The target is a SWIM-type domain-containing protein from Candidatus Aenigmatarchaeota archaeon.

Target sequence: MLREINLKYNSRIMEKLSVEIVQKGKLLVELGKVSKDLDTEKRVYFSVEGEEEEHSVIFEKGNKEWKCDCKYNSLHNRLCSHIYACMLKEKLI

Starting nanobody, numbered sequentially rather than by an antibody scheme: QVQLVESGGALVQPGGSLRLSCAASGFTLSDYASRWYRQAPGKEREWVAGMSRRSGRTSYEDSVKGRFTISRDDARNTVYLQMNSLKPEDTAVYYCNVFRRRSYWGQGTQVTVSS

Predicted complex (target, then binder):
């Protein structure tokens, strides 16, 4: 199981988030659209059900890096609602 | 009841090809995202390939791009992984995974690439 991440680091990330991303991420969790597929020593793999497509979210435990295959994250390296939802489900924020 | 059964794993020489199958029962496979993972000896399970449920868009881990192809046959309710130009580092147990609201896993099938 993924342990709680330092809120100081996550707070700086969240301080840059739009209200829309936060609200969408909360809704994804409330509607049960986030699933943890696999939790390994090095990585956690999640699936997030979007409106049109499913998205894969990966957490790298070693460097505490989150990645999502959606365009907002993969092309622009920004924290998306899918990652935010995974953080909420894991109680890291 | 959702069930996934992988098959097609075998011993094959480097440079060879193999097609893995994942037959689904208890649900319509095209309503789910489909993925393949693998676990090499002494390593943790890692994602290999995926296919979205609606668009059928595929994605691949960098080391398998151009060599592996995920596909789906809706009439047979089966997802495939075509593996070409196999290398010893592709040796692993390969797992089928599907997702919609939650994930389901198959039992795995062993692929061994050795001369």
């Amino acid at each position: 199981m993924l342990r709680e991440i330092n809120l100081k680091y996550n707070s700086r990330i969240m301080e840059k988030l739009s209200v829309e991303i936060v609200q969408k991420g909360k809704l994804l969790v409330e509607l049960g659209k986030v699933s943890k597929d696999l939790d390994t020593e090095k990585r956690v793999y999640f699936s997030v059900e979007g409106e049109e497509e499913e998205h894969s979210v990966i957490f790298e435990k070693g460097n505490k890096e989150w990645k999502c295959d959606c365009k907002y994250n993969s092309l622009h390296n920004r924290l998306c609602s899918h990652i935010y939802a995974c953080m909420l489900k894991e109680k890291l924020i | 009841q959702v069930q996934l059964v992988e098959s097609g794993g075998a011993l094959v020489q480097p440079g060879g090809s193999l097609r893995l199958s994942c037959a689904a029962s208890g649900f319509t496979l095209s309503d789910y995202a489909s993925r393949w993972y693998r676990q090499a000896p002494g390593k943790e399970r890692e994602w290999v390939a995926g296919m979205s449920r609606r668009s059928g868009r595929t994605s691949y881990e960098d080391s398998v791009k151009g060599r592996f192809t995920i596909s789906r046959d809706d009439a047979r309710n089966t997802v495939y992984l075509q593996m070409n130009s196999l290398k010893p580092e592709d040796t692993a147990v390969y797992y089928c995974n599907v997702f919609r609201r939650r994930s389901y896993w198959g039992q795995g099938t062993q692929v061994t690439v050795s001369s």

All structures and binding outcomes here come from computational prediction, and none has been measured.

Will the target be bound less tightly after R53L and R100K? No, about equally tightly, by prediction. The swaps replace a CDR2 arginine with hydrophobic leucine and a CDR3 arginine with lysine. Neither design docks convincingly, so this says little about either position. The starting nanobody remains the template, the best design so far on which each variant is built.

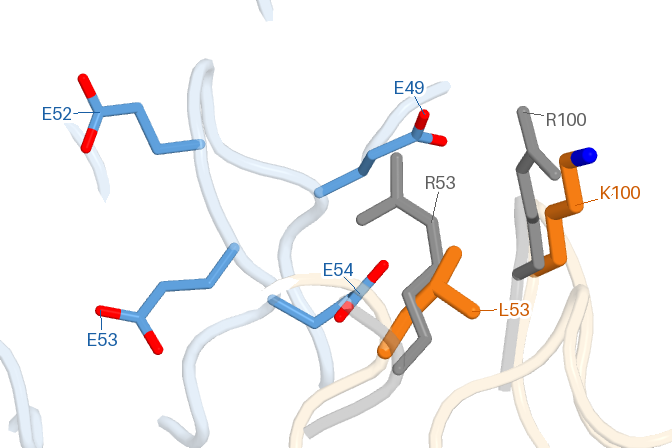
R53L and R100K near target Glu49, Glu52, Glu53 and Glu54, with old side chains in gray, new ones in orange and target residues in blue. Here and below, any dashes link polar atoms that lie close in one sampled model; the description keeps to bonds found in a majority of the models.

Do R101K and S103T make this nanobody a better binder? Yes, the model says they do. A credible binding pose emerges, with CDR3 Lys101 resting against target Glu49 and Thr103 both touching and hydrogen-bonding to target Asp37. An amine and a hydroxyl plausibly suit these acidic neighbours, though neither swap can be credited alone. Both enter the template.

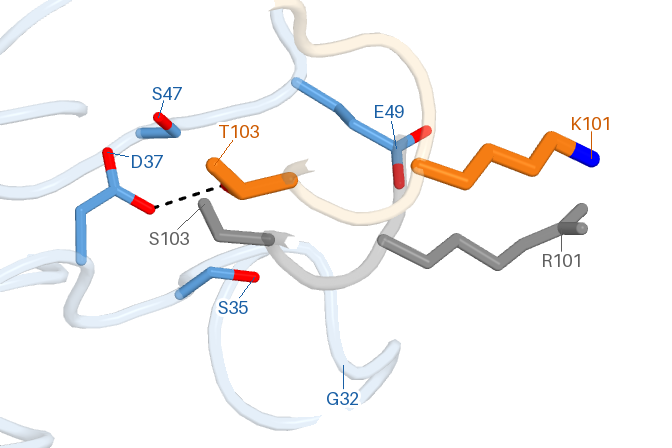
R101K and S103T with target Ser35, Asp37, Ser47 and Glu49.

Is binding preserved in the A33L, K101F variant? No, it's predicted to be greatly reduced. In the template, CDR1 Ala33 grazes target Glu54 and Lys101 lies against target Glu49, but the variant has no reliable placement. Larger hydrophobic side chains may fit poorly beside these carboxylates, and either swap could be responsible.

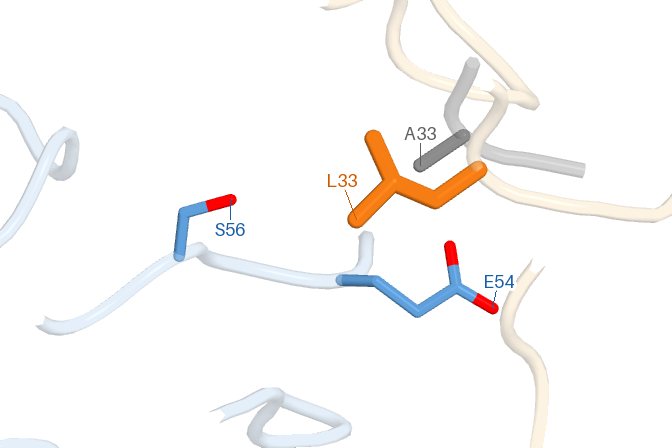
A33L with target Glu54 and Ser56.

What's the verdict on L29A? Favourable: predicted binding improves. This CDR1 position has no lasting target contact as leucine or alanine, and binder Arg35 even loses a hydrogen bond to target Ser56. The contacts don't explain the gain. Ala29 joins the template.

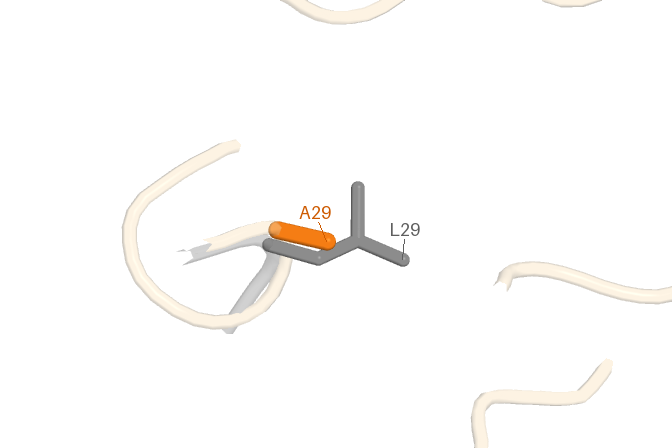
L29A, with no target residue close enough to be drawn.

Will the target be bound less tightly after R35F and R53E? Yes, far less tightly in the model. In the template, CDR1 Arg35 forms a salt bridge with target Asp37 and a hydrogen bond to target Ser47. CDR2 Arg53 forms a salt bridge with target Glu54 and hydrogen-bonds along the target's Glu52–Glu53 loop. The variant no longer docks convincingly. Removing one positive charge and reversing another probably suits this acidic surface badly.

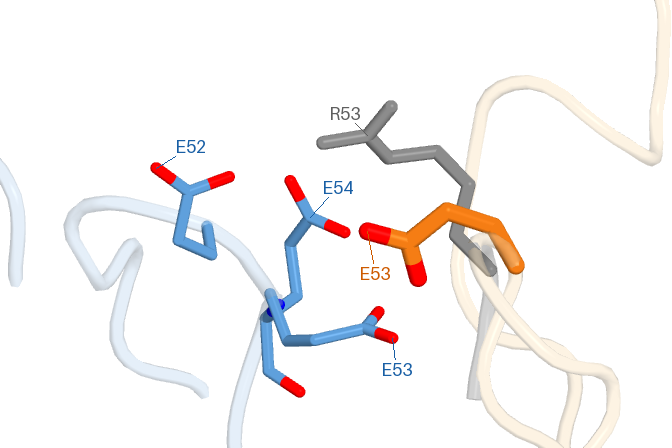
R53E, laid onto the earlier design's pose, with target Glu52, Glu53 and Glu54.

Do R54Y and R57M make a better binder? No, it's predicted to be much the same. In CDR2, Tyr54 gives up arginine's salt bridge with target Glu52 but keeps the backbone hydrogen bond and packing with target Glu53. Met57 loses a hydrogen bond to the backbone of target Asp69 and leans on target Lys71. These arginines appear replaceable, but the template is unchanged.

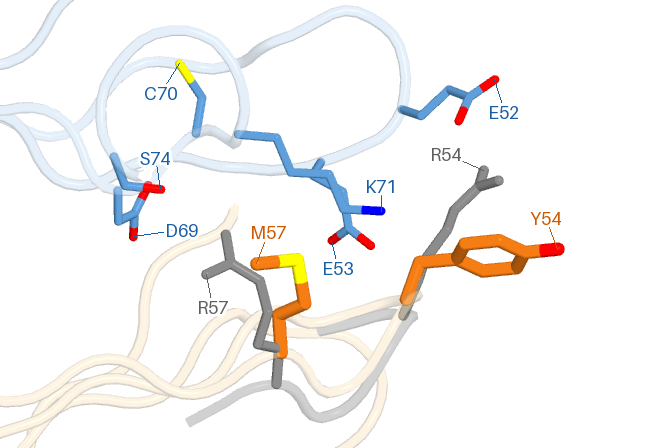
R54Y and R57M with target Glu52, Glu53, Asp69 and Lys71.

Is binding preserved in the R53H variant? No, the prediction is a large reduction. Histidine still touches and hydrogen-bonds to target Glu54, but the salt bridge and this position's hydrogen bonds to target Glu52 and Glu53 disappear. Binder Arg54 and Ser55 also lose their backbone bonds to target Glu53, which new contacts elsewhere fail to offset. Shorter and mostly neutral, histidine seems unable to anchor CDR2.

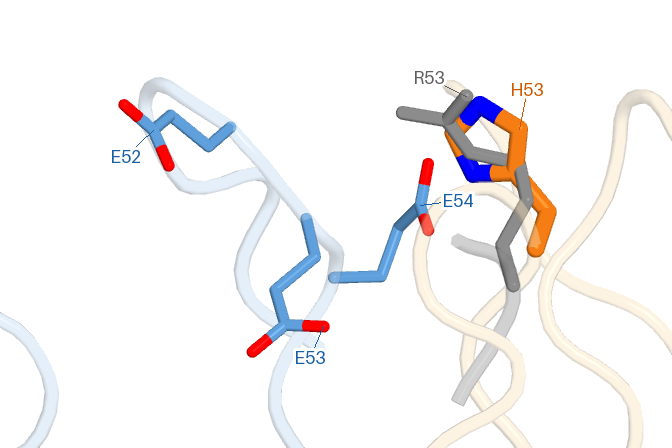
R53H with target Glu52, Glu53 and Glu54.

What's the verdict on S52Q? Very favourable, with much stronger predicted binding. In CDR2, serine only brushes target Glu53. Glutamine lies against that residue and hydrogen-bonds to target His55 and the backbone of target Asp69, while binder Arg35 regains its bond to target Ser56. The longer polar side chain probably spans a gap that serine leaves open. Gln52 becomes part of the template.

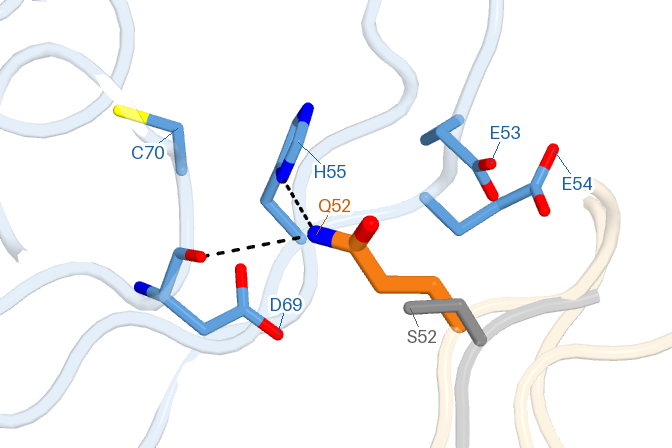
S52Q with target Glu53, His55 and Asp69.

Will the target be bound less tightly after R53I and F99M? Yes, far less tightly, the model predicts. Ile53 holds on to target Glu53 but loses arginine's contacts with target Glu52 and Glu54. In CDR3, Phe99 covers target Ser47, Glu49 and Glu54, whereas methionine misses Glu49. Contacts from the binder's framework residues Tyr37 and Glu44 are also lost. The missing charge and the missing ring may both contribute.

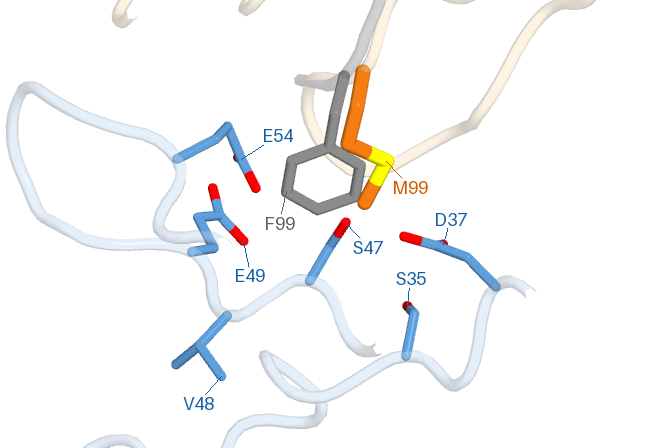
F99M with target Ser47, Glu49 and Glu54.

Does S55K make a better binder? No, predicted binding is about the same. This CDR2 position keeps its backbone hydrogen bond to target Glu53 but loses serine's side-chain bond, and lysine sits near the like-charged target Lys71. Binder Gln52 also loses its bond to target His55, so neither lost bond seems essential. The template keeps serine.

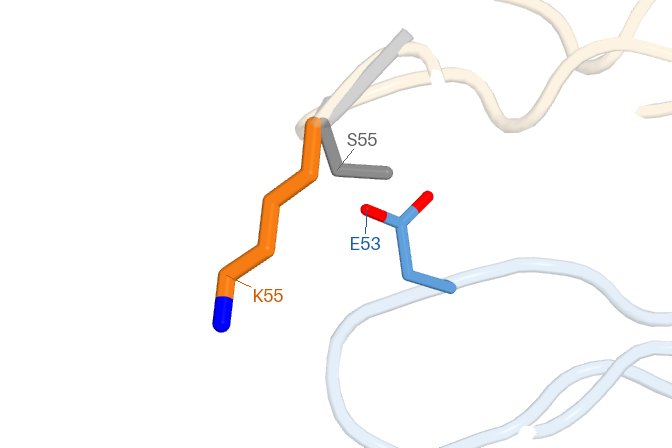
S55K with target Glu53.

Is binding preserved in the R53Y variant? No, it's sharply reduced in the prediction. Tyrosine keeps the hydrogen bonds to target Glu52 and Glu53 and packs against target Glu53 and Glu54, but it cannot form the salt bridge. Binder Arg57 also comes away from target Lys71. With so much else retained, the missing positive charge is the likeliest cause.

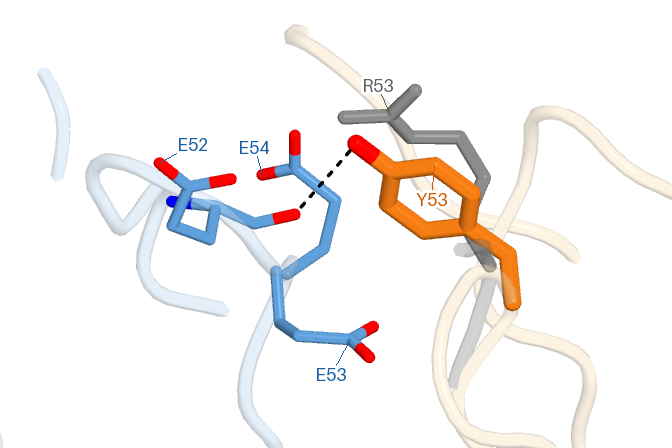
R53Y with target Glu52, Glu53 and Glu54.

What's the verdict on R53N? Unfavourable, with weaker predicted binding. Asparagine keeps the backbone hydrogen bond to target Glu53 and bonds to the backbone of target Glu54, but the salt bridge and the bond to target Glu52 are gone. The loss is milder than with histidine or tyrosine, perhaps because a small amide is easier to accommodate. Neutral hydrogen bonding still appears not to replace the charge.

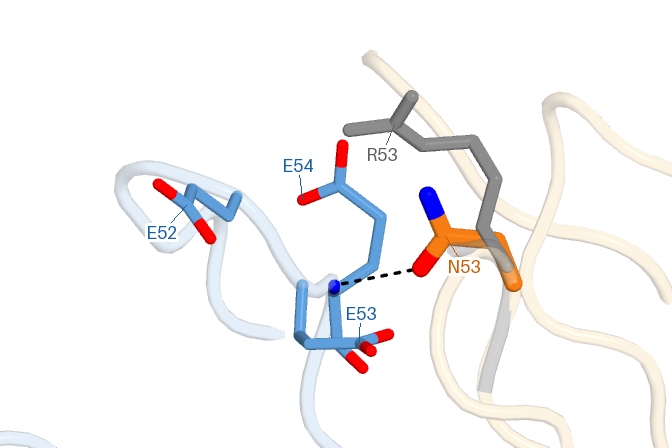
R53N with target Glu52, Glu53 and Glu54.

Will the target be bound less tightly after K101Y and T103V? Yes, the model expects so. Tyr101 touches target Glu49 as lysine does, but without a positive charge. Valine resembles threonine in shape yet lacks its hydroxyl, so position 103 loses the hydrogen bond to target Asp37 and only skims that residue and target Ser47. Either change could account for the decline.

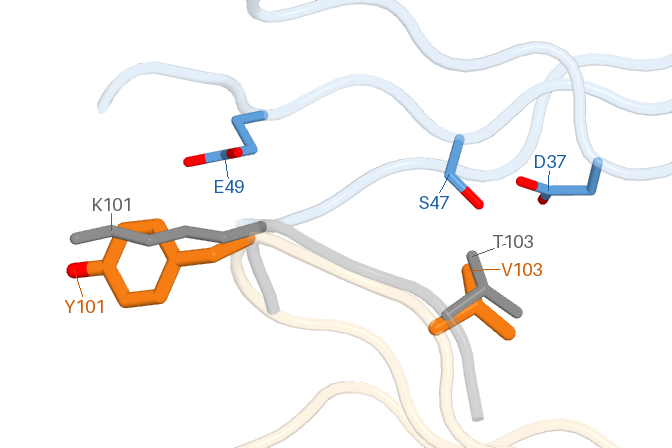
K101Y and T103V with target Asp37, Ser47 and Glu49.

Do Q52M and F99Q make a better binder? No, a far worse one by prediction. Met52 lies against target Glu53 and Asp69 but makes none of glutamine's hydrogen bonds. Gln99 retains target Ser47 while losing the ring's contacts with target Glu49 and Glu54. Position 52 may need polarity and position 99 a broad face, but this variant cannot separate the effects.

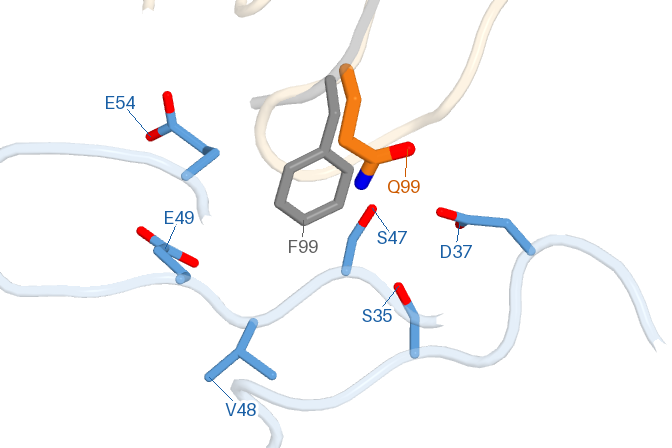
F99Q with target Ser47, Glu49 and Glu54.

Is binding preserved in the F99L, R100P variant? No, predicted binding falls steeply. Leu99 loses the ring's contacts with target Ser47 and Glu49, Pro100 loses arginine's salt bridge with target Glu54, and both merely graze Glu54. Framework contacts from binder Tyr37 and Glu44 are lost too. Proline may also distort CDR3, so the blame cannot be placed on one swap.

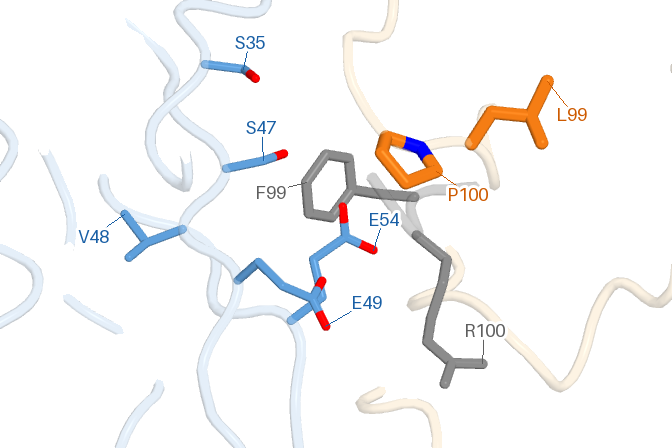
F99L and R100P with target Ser47, Glu49 and Glu54.

What's the verdict on R35S and R100K? Very unfavourable, with much weaker predicted binding. Serine loses the salt bridge with target Asp37 and the hydrogen bonds to target Ser47 and Ser56, probably because it is short and uncharged. Lys100 stays positive but no longer holds target Glu54. Neither new residue keeps a stable contact, and the nanobody shifts on the target.

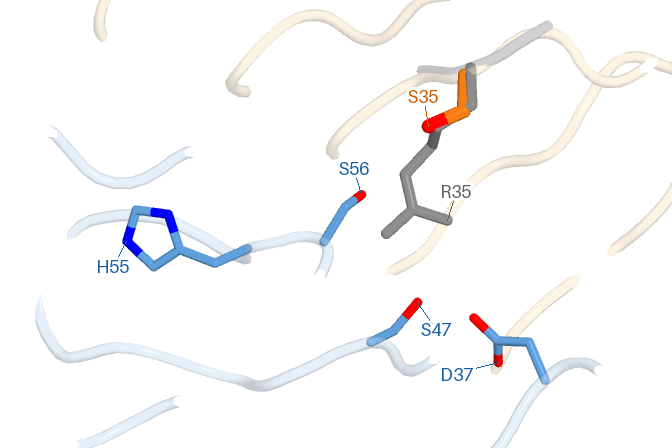
R35S with target Asp37, Ser47 and Ser56.

Will the target be bound less tightly after S55H? No, about equally tightly in the model. Like serine, histidine hydrogen-bonds to target Glu53 through both backbone and side chain. Binder Gln52 again loses its bond to target His55 without evident cost. Position 55 seems tolerant, perhaps because its backbone bond survives each swap. The template stays as it is.

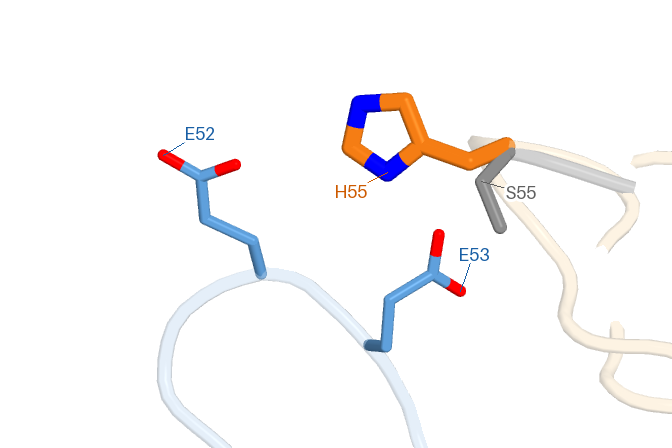
S55H with target Glu52 and Glu53.

Do S59Y and R100Y make a better binder? No, it's predicted to be little different. In CDR2, serine scarcely reaches target Asp69, whereas Tyr59 rests against it and hydrogen-bonds to its backbone. Tyr100 loses the salt bridge with target Glu54 and has no lasting contact, and binder Lys101 leaves target Glu49. Gains and losses may cancel, or Arg100 may matter little. Neither swap is kept.

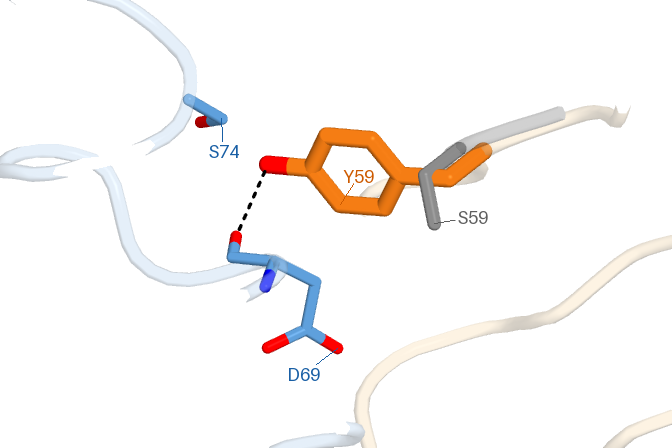
S59Y with target Asp69 and Ser74.

The best design overall carries L29A, S52Q, R101K and S103T. It docks with confidence and is predicted to bind far better than the starting nanobody.

Final sequence: QVQLVESGGALVQPGGSLRLSCAASGFTASDYASRWYRQAPGKEREWVAGMQRRSGRTSYEDSVKGRFTISRDDARNTVYLQMNSLKPEDTAVYYCNVFRKRTYWGQGTQVTVSS

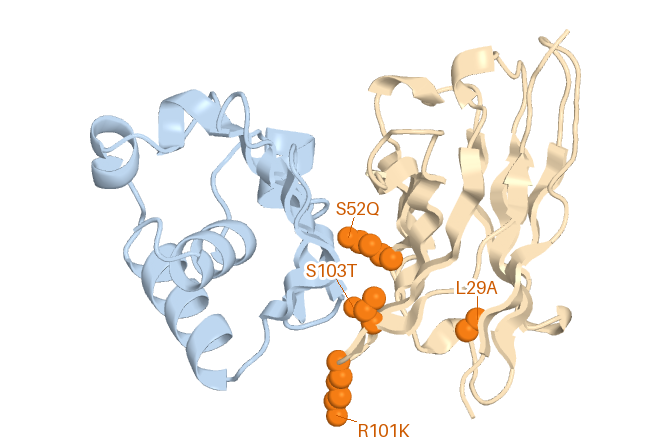
The final complex, with the target in pale blue, the binder in pale orange and the side chains that differ from the start as orange spheres.

Against this acidic surface, the predictions favour well-placed positive charges and polar side chains with enough reach. The clearest cases are binder Arg53, paired with target Glu54, and Gln52, reaching toward target His55 and Asp69. Alanine is preferred to leucine at binder position 29, for reasons the contacts don't reveal.

On evidence from paired swaps only, they also favour binder Arg35 and the hydroxyl of Thr103 at target Asp37, the ring of Phe99 across target Ser47, Glu49 and Glu54, and Lys101 beside target Glu49. The binder's framework supplies further contact, with Tyr37, Arg45, Trp47 and Trp105 against target Leu38, Tyr45 and Ile58, and Glu44 and Glu46 paired with target Arg43, though none of these is varied.

Binder positions 54, 55 and 57 tolerate the swaps tried, and Arg100 can be given up at least when Tyr59 is present. The predictions argue most firmly against a neutral residue at binder position 53. More tentatively, they advise against removing Arg35 or the Phe99 ring, and against hydrophobic replacements at positions 33, 52, 101 and 103.